# A minibinder for glycine--tRNA ligase

The target is glycine--tRNA ligase from Chloroflexota, possibly just one domain of it.

Target sequence: MDAVLAAQGSNPAHCAIAVRELTEWVSRPDWHTILPAYARCVRIVRSAPASPDTQSYQILPGSEPAELGLLEALQTTEAQLAGSQSATSPNAMLSAFTPMIPAVNRFFDEVLVMAEDAQVRQNRLALVGRIAALAEGVADFSRLEGF

Starting binder: QKRRKGWSKEQYEQYEYYNKEDEEEELEILMLLVKRLFSGLGSKILEEAKETVKKAYLKNKKKQ

Here is the predicted structure of the unmutated complex.
């Protein structure tokens, strides 16, 4: 057995697999419908004065139907990711995210995230921030030996 | 539309900017996604990953 390959173990293979997975997603004919939905969530969160508390979302009286639809879709995505018994990966994240894209698109078409009412605004930012956070920590190579 | 009435000029401009599809910002966000998805990589390996994904993105855009 090659001692160099053993010392570098799964890290180069995990990285190569993850890069291949993301590259395949990016190469899809429908990638132009996937990335913009995610990008809108990232853009609006980046514009906020402070990072939203993603765990603070509450259903408020008068919540928009598109807002509630987005929450339901997000909960389904989160449940799918939590149910995975393998390490999370670009495939896992993007396959769980893709079904919520119609709800994301409807939300941004119908709901103003940056509402003048601060409570409503912070609440909507929490929801969108939770979506943006789906990519965080998907593959954390800092815990694997051989980096 | 109703959601745009009552917005200040600044609110409308921020909404339009952050909801606008912008290919340059899409690429920037894709590079951020690479960084987040592959956290903890050494900087050389991360740059190689970014270049590989960027090439696929740009190749796909040419097919569109």
């Amino acid at each position: 057995m090659d001692a160099v390959l053993a010392a570098q173990g799964s890290n180069p293979a995990h990285c190569a697999i993850a890069v291949r997975e993301l590259t395949e997603w990016v190469s899809r004919p429908d990638w132009h419908t996937i990335l913009p939905a995610y990008a809108r969530c990232v853009r609006i969160v980046r514009s906020a004065p402070a990072s939203p508390d993603t765990q603070s979302y509450q259903i408020l009286p008068g919540s928009e139907p598109a807002e509630l639809g987005l929450l339901e879709a997000l909960q389904t995505t989160e449940a799918q990711l939590a149910g995975s018994q393998s390490a999370t990966s670009p495939n896992a994240m993007l396959s769980a995210f893709t079904p919520m894209i119609p709800a994301v698109n409807r939300f941004f078409d119908e709901v103003l995230v940056m509402a003048e009412d601060a409570q409503v605004r912070q609440n909507r930012l929490a929801l969108v921030g939770r979506i943006a956070a789906l990519a965080e920590g998907v593959a954390d190579f800092s815990r694997l030996e051989g980096f | 539309q109703k959601r745009r009435k009552g917005w200040s000029k600044e609110q409308y401009e921020q909404y339009e900017y952050y909801n606008k599809e912008d290919e340059e910002e899409e690429l920037e966000i894709l590079m951020l996604l690479v960084k987040r998805l592959f956290s903890g990589l050494g900087s050389k390996i991360l740059e190689e990953a970014k270049e590989t994904v960027k090439k696929a993105y740009l190749k796909n855009k040419k097919k569109q």

All structures and changes in binding described here come from prediction, not from measurement.

## Helix 1 and the following loop

The first round makes Q11R in binder helix 1, where the glutamine has no steady target contact. Predicted binding is unchanged, and the starting design remains the reference, the best so far. The arginine hydrogen-bonds to the backbone of target D109 and E110, but such bonds may do little more than replace bonds to water.

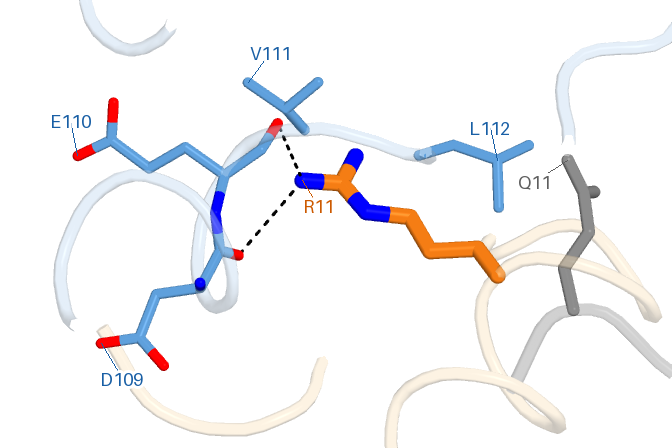
Q11R near target D109, E110, V111 and L112, with the old binder laid onto the new pose, the old side chain gray, the new one orange and target residues blue. Here and below, any dashes link polar atoms that lie close in one sampled model; the discussion ignores those that don't recur across predictions.

E21T changes a binder loop glutamate that also lacks a steady partner. The variant ranks about the same and is not kept. Threonine finds no partner either, so the exchange probably matters little to the interface.

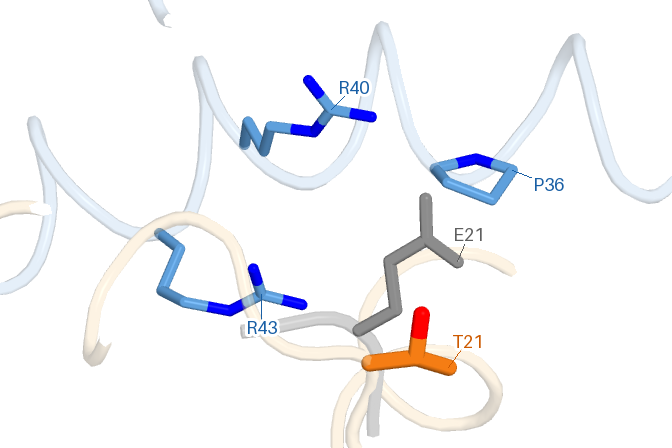
E21T beside target P36, R40 and R43.

## Helix 2 and its neighbors

L37M replaces a leucine of binder helix 2 that rests against target L22, P90 and A135. This design ranks better and becomes the reference. Methionine keeps those partners, reaches target M93, L94 and V138, and forms backbone hydrogen bonds with V138 and A139. Its longer, flexible side chain probably fills this hydrophobic pocket more fully, letting the adjacent backbone settle against the target.

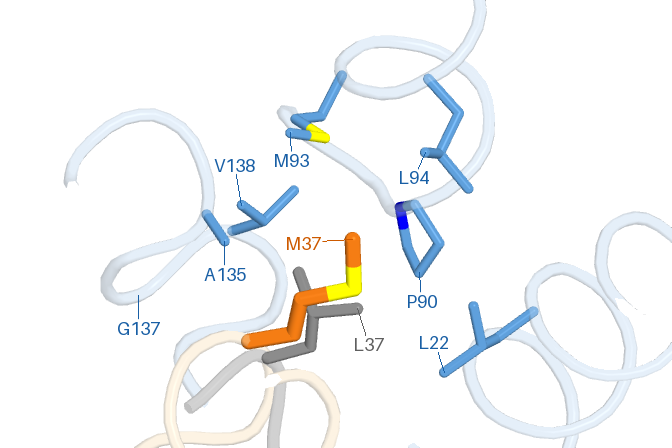
L37M among target L22, P90, M93, L94, A135, G137 and V138.

Round 4 combines D22H, E25Q, L30R and Q64L. Binder E25 forms a salt bridge with target R43, L30 lies against target V26, Q64 grazes target P29 and H32, and D22 has no steady contact. The variant ranks far worse and is dropped. No reliable pose emerges. Removing a salt bridge and putting charge at a hydrophobic contact are plausible causes, though neither is tested alone.

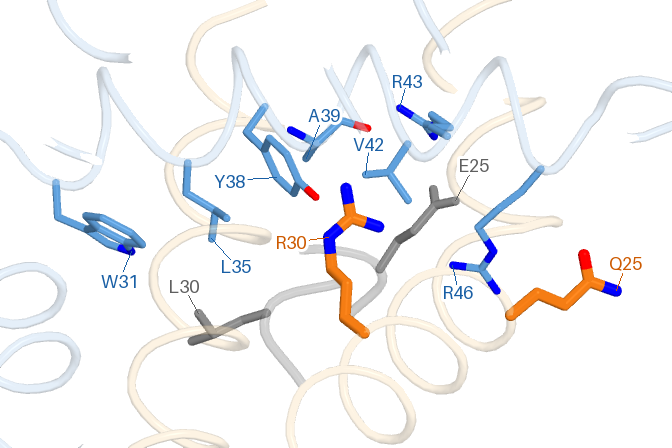
L30R and E25Q, laid onto the reference pose, near target L35, Y38, R43 and R46.

I29L, F38H and V53N come next. Binder I29 contacts target A39 and V42, while V53 contacts target L22. Binder F38, just past helix 2, sits among target A18, V19, L22, P90, A139 and F141. Predicted binding is much weaker, so the reference stands. Histidine retains only A18, V19 and L22, the leucine trades V42 for R43, and the asparagine adds hydrogen bonds to target T23. Making two hydrophobic contacts polar probably costs more than those bonds repay.

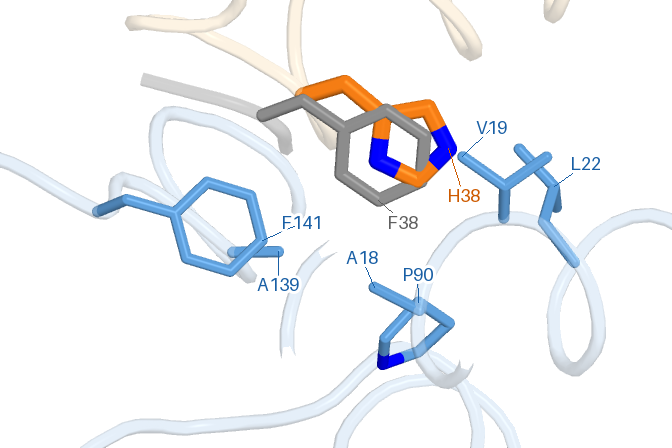
F38H with target A18, V19, L22, P90, A139 and F141.

Round 6 brings Q1M, R3N, I29V and F38Q. Binder Q1 has no steady partner, R3 pairs with target D109, and I29 and F38 sit as before. The design is inferior by the score and is set aside. The salt bridge disappears and valine keeps the contacts of I29, but glutamine merely brushes target C15, A18 and V19. As with histidine, a polar group seems a poor substitute for the phenyl ring, although other mutations accompany both.

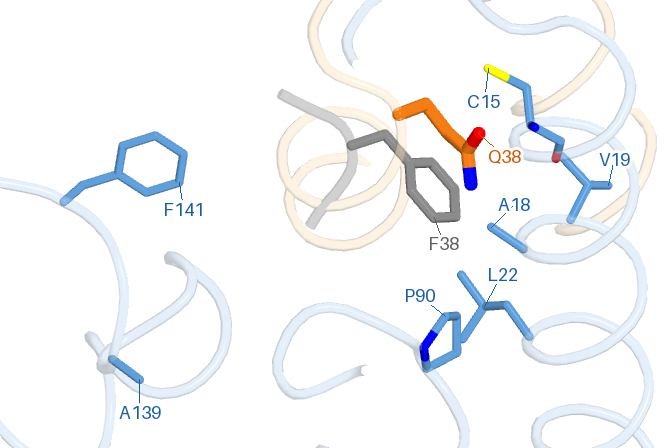
F38Q near target C15, A18, V19, L22, P90 and F141.

D22E, E26K, L32M and L33F are made together. Binder D22 is free, E26 grazes target L35 and P36, L32 grazes target V42 and R46, and L33 leans on target Y38. Predicted binding is reduced, and the set is discarded. The new phenylalanine extends to target L22, M93, L94 and A135, and the methionine lies against R46, but binder I29 loses target V42. The ring may crowd the pocket holding binder M37, though the contacts do not establish a cause.

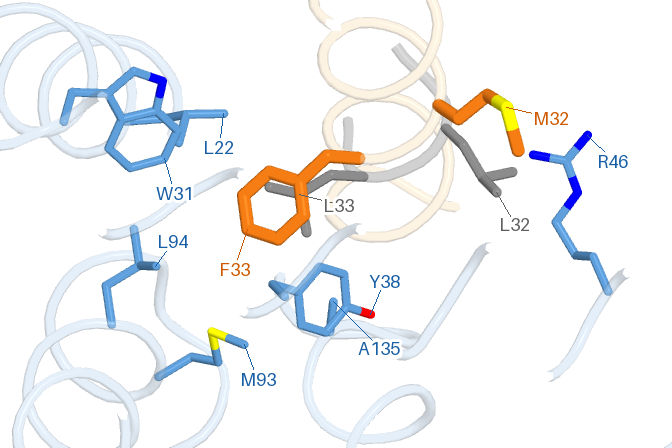
L33F and L32M with target L22, Y38, R46, M93, L94 and A135.

L33M alone then replaces the same leucine against target Y38. Predicted binding is unchanged, and the reference stays. Methionine also rests on Y38, apparently doing the same job.

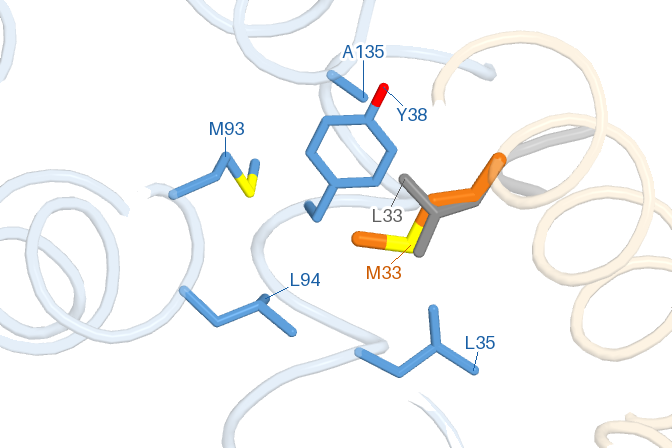
L33M near target L35, Y38, M93, L94 and A135.

Round 9 makes Y17N, N19L and S39L. Binder Y17 hydrogen-bonds through its backbone to target R43, and N19 bonds to target R40. Binder S39 bonds to target D140 and pairs its backbone with target A139 and F141. The variant ranks level with the reference and is not adopted. Position 17 loses its contact, the leucine at 19 meets target R40 and F108, and the leucine at 39 lies on target G137 and D140. The backbone pairing survives, which may explain why the serine can be replaced.

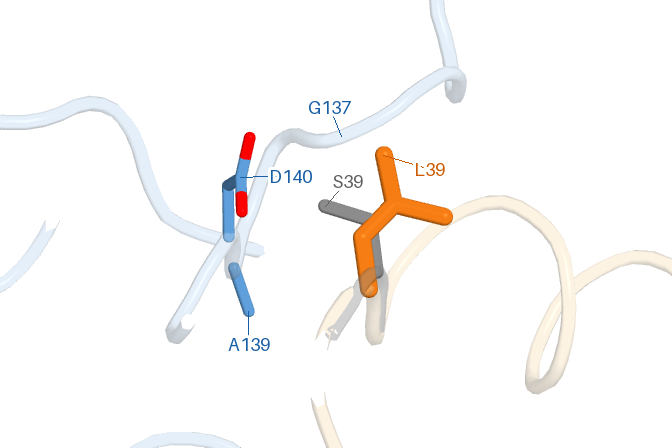
S39L beside target G137, A139 and D140.

R3K, E28L and I29K alter the binder's salt bridges to target D109 (from R3) and R46 (from E28), along with its I29 contact with target A39 and V42. Predicted binding is about the same, leaving the reference in place. Both bridges vanish, while the lysine at 29 lies along target L35 and A39. The bridges may be worth little, or new packing by binder helix 3 on target T23 may compensate.

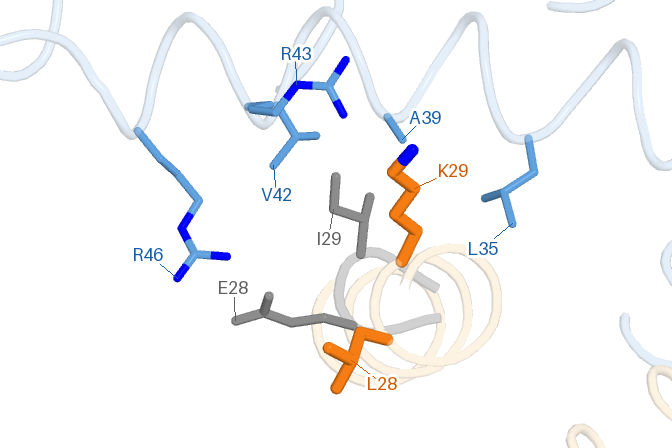
I29K and E28L with target L35, A39, V42, R43 and R46.

Round 11 combines E21L, E26L, L33M and R36K. Binder E21 has no steady contact, E26 skims target L35 and P36, and L33 touches target Y38. Binder R36 contacts target Y38 and A135, forms a salt bridge with E136 and pairs its backbone with G137. The design is expected to be a stronger binder, and all four mutations enter the reference.

Binder L21 now packs against target A39, R40 and R43, and L26 against target L35 and P36. Binder M33 adds target M93 and L94, while K36 keeps the links to E136 and G137. The leucines plausibly help by covering nonpolar surface, including the carbon stems of the arginines. Since L33M and E21T were each neutral, the gain probably needs more than methionine at 33 or loss of charge at 21, but no single mutation can be credited.

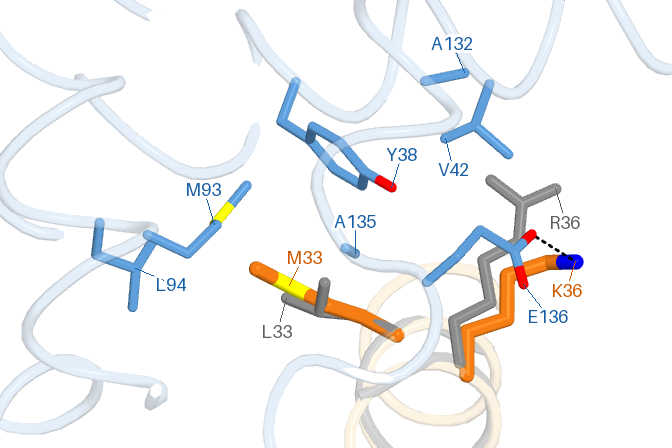
R36K and L33M near target Y38, M93, L94, A135 and E136.

N19V, M37W, S39R and A56H follow. Binder N19 now touches target F108, M37 fills its pocket, S39 pairs with the backbone of target F141, and A56 grazes target T23, V26 and S27. The variant is far inferior by the score and is dropped. It has no dependable pose to inspect. Tryptophan may be too bulky for a pocket that accepts leucine and methionine, though the other mutations could contribute.

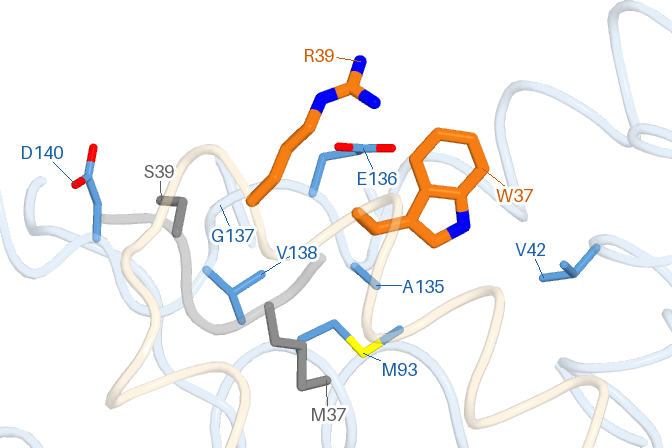
M37W and S39R, laid onto the reference pose, near target M93, A135, V138 and D140.

## Helices 1 and 3 and the adjoining loops

Round 13 makes Y15A, K20E and T52I. Binder Y15 lies against target F108 and D109, K20 is at the fringe of target R43, and T52 touches target V19. Predicted binding is improved, and this design takes over as the reference. Alanine only brushes target L112, while binder W7 gains contact with target E110 and V111. Glutamate stays marginally in touch with R43, and isoleucine keeps V19. Room for W7, a better charge match near the arginine and a more hydrophobic partner for the valine could each help.

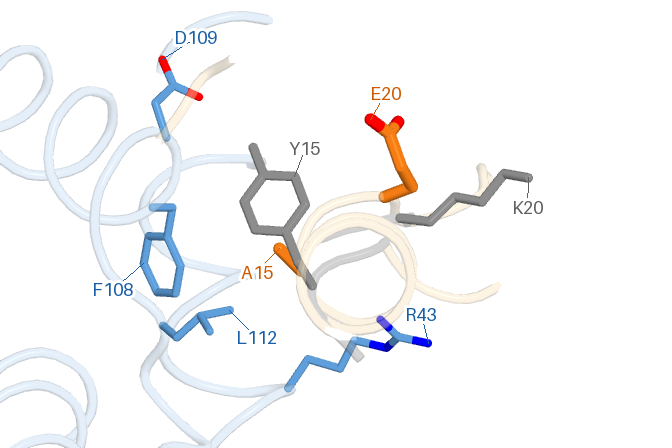
Y15A and K20E with target R43, F108, D109 and L112.

R3Y, R4P, Q14E and A49V change lightly engaged binder positions. R3 rests on target D109, R4 skims target E64 and E110, Q14 skims target L112 and M114, and A49 skims target V19. The design ranks far worse and is not kept. Its placement on the target is uncertain, and the modest original contacts do not explain so large a drop.

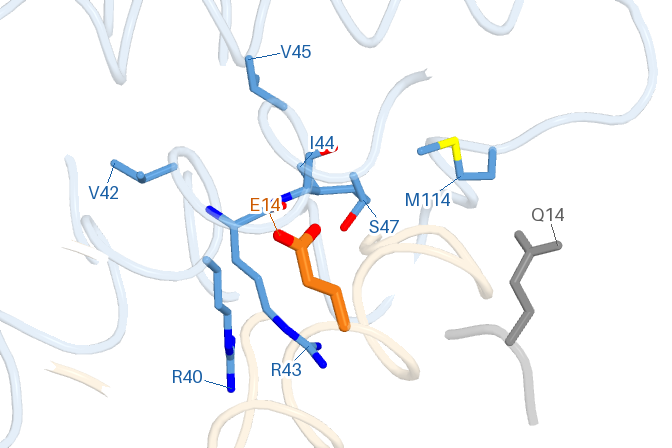
Q14E, laid onto the reference pose, near target R40, R43, I44 and M114.

Q14L is then tried with I45E and V53I. Binder Q14 sits as before, I45 grazes target C15, and V53 contacts target L22. Predicted binding is greatly reduced, so the reference holds. Again no trustworthy pose is found. Charge at 45 or extra bulk at 53 might disturb helix 3, and position 14 may be more sensitive than its contacts suggest.

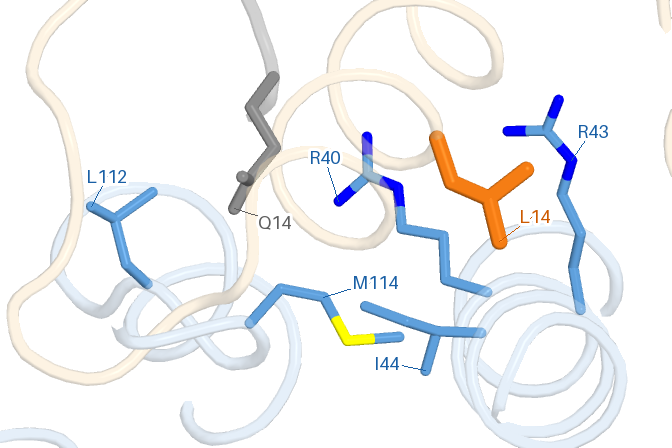
Q14L, laid onto the reference pose, near target R40, R43, I44, L112 and M114.

Round 16 combines Y18E, L21M, G40L and N60R. Binder Y18 packs against target I44, S47 and M114, and L21 against target A39, R40 and R43. Binder G40 skirts target F141 and S142, while N60 hydrogen-bonds to the backbone of target V26 and R28. The variant ranks worse and is set aside. Glutamate bonds to the backbone of target V113 and M114, methionine adds target P36, and leucine meets target D140. Arginine lies on target S27 and W31 but loses the asparagine's bonds. Binder F38 also slips off target L22 and P90, perhaps because replacing the nearby glycine reshapes its loop.

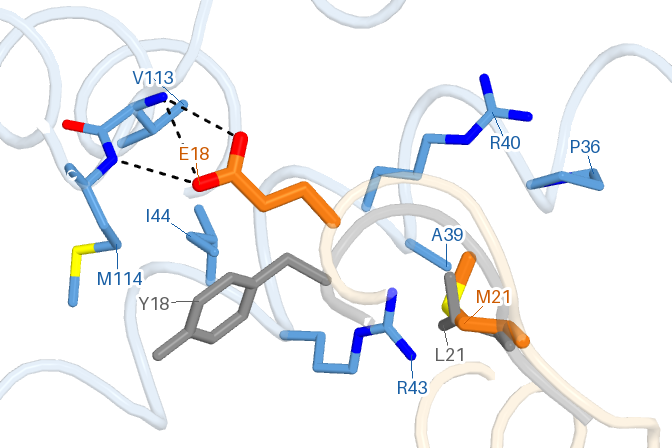
Y18E and L21M with target P36, A39, R40, R43, I44, V113 and M114.

## What the target wants

The best design is that of round 13, carrying L37M, E21L, E26L, L33M, R36K, Y15A, K20E and T52I. It ranks far better than the start, and its interface is predicted with confidence.

Final binder: QKRRKGWSKEQYEQAEYYNELDEEELLEILMLMVKKMFSGLGSKILEEAKEIVKKAYLKNKKKQ

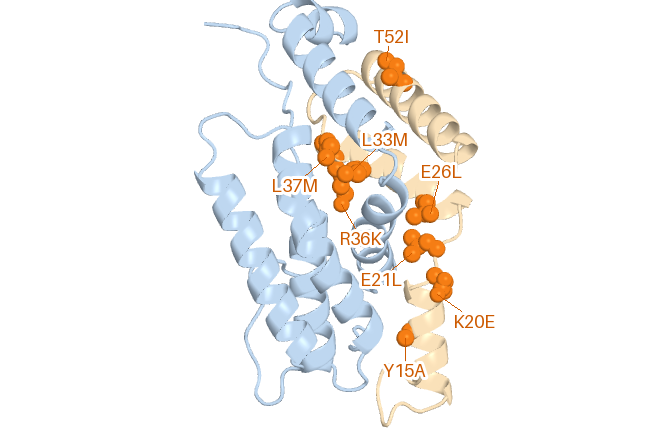
The final complex, with the target pale blue, the binder pale orange and side chains that differ from the start as orange spheres.

The predictions favor a hydrophobic anchor around target L22 and P90, with flexible methionine at binder position 37 and phenylalanine at 38. Methionine at 37 is the only improvement shown by a single mutation. Beside the anchor, the binder backbone pairs with target G137 to F141, and position 39 accepts serine or leucine.

The favored design also places leucines at 21 and 26 along the target stretch from L35 to R43, methionine at 33 on target Y38, and isoleucine at 52 and valine at 53 on target V19 and L22. It pairs a small residue at 15 with an acidic one at 20, and retains binder Y18 on target I44, binder E25 opposite target R43, and the backbone-directed bonds of binder N60.

The predictions argue against polar residues at 38, tryptophan at 37, phenylalanine at 33 and charge at 30 or 45, and they suggest caution at 14, 40 and 53. These warnings all rest on combined mutations. Extra contacts alone, especially peripheral hydrogen bonds, do not reliably improve predicted binding.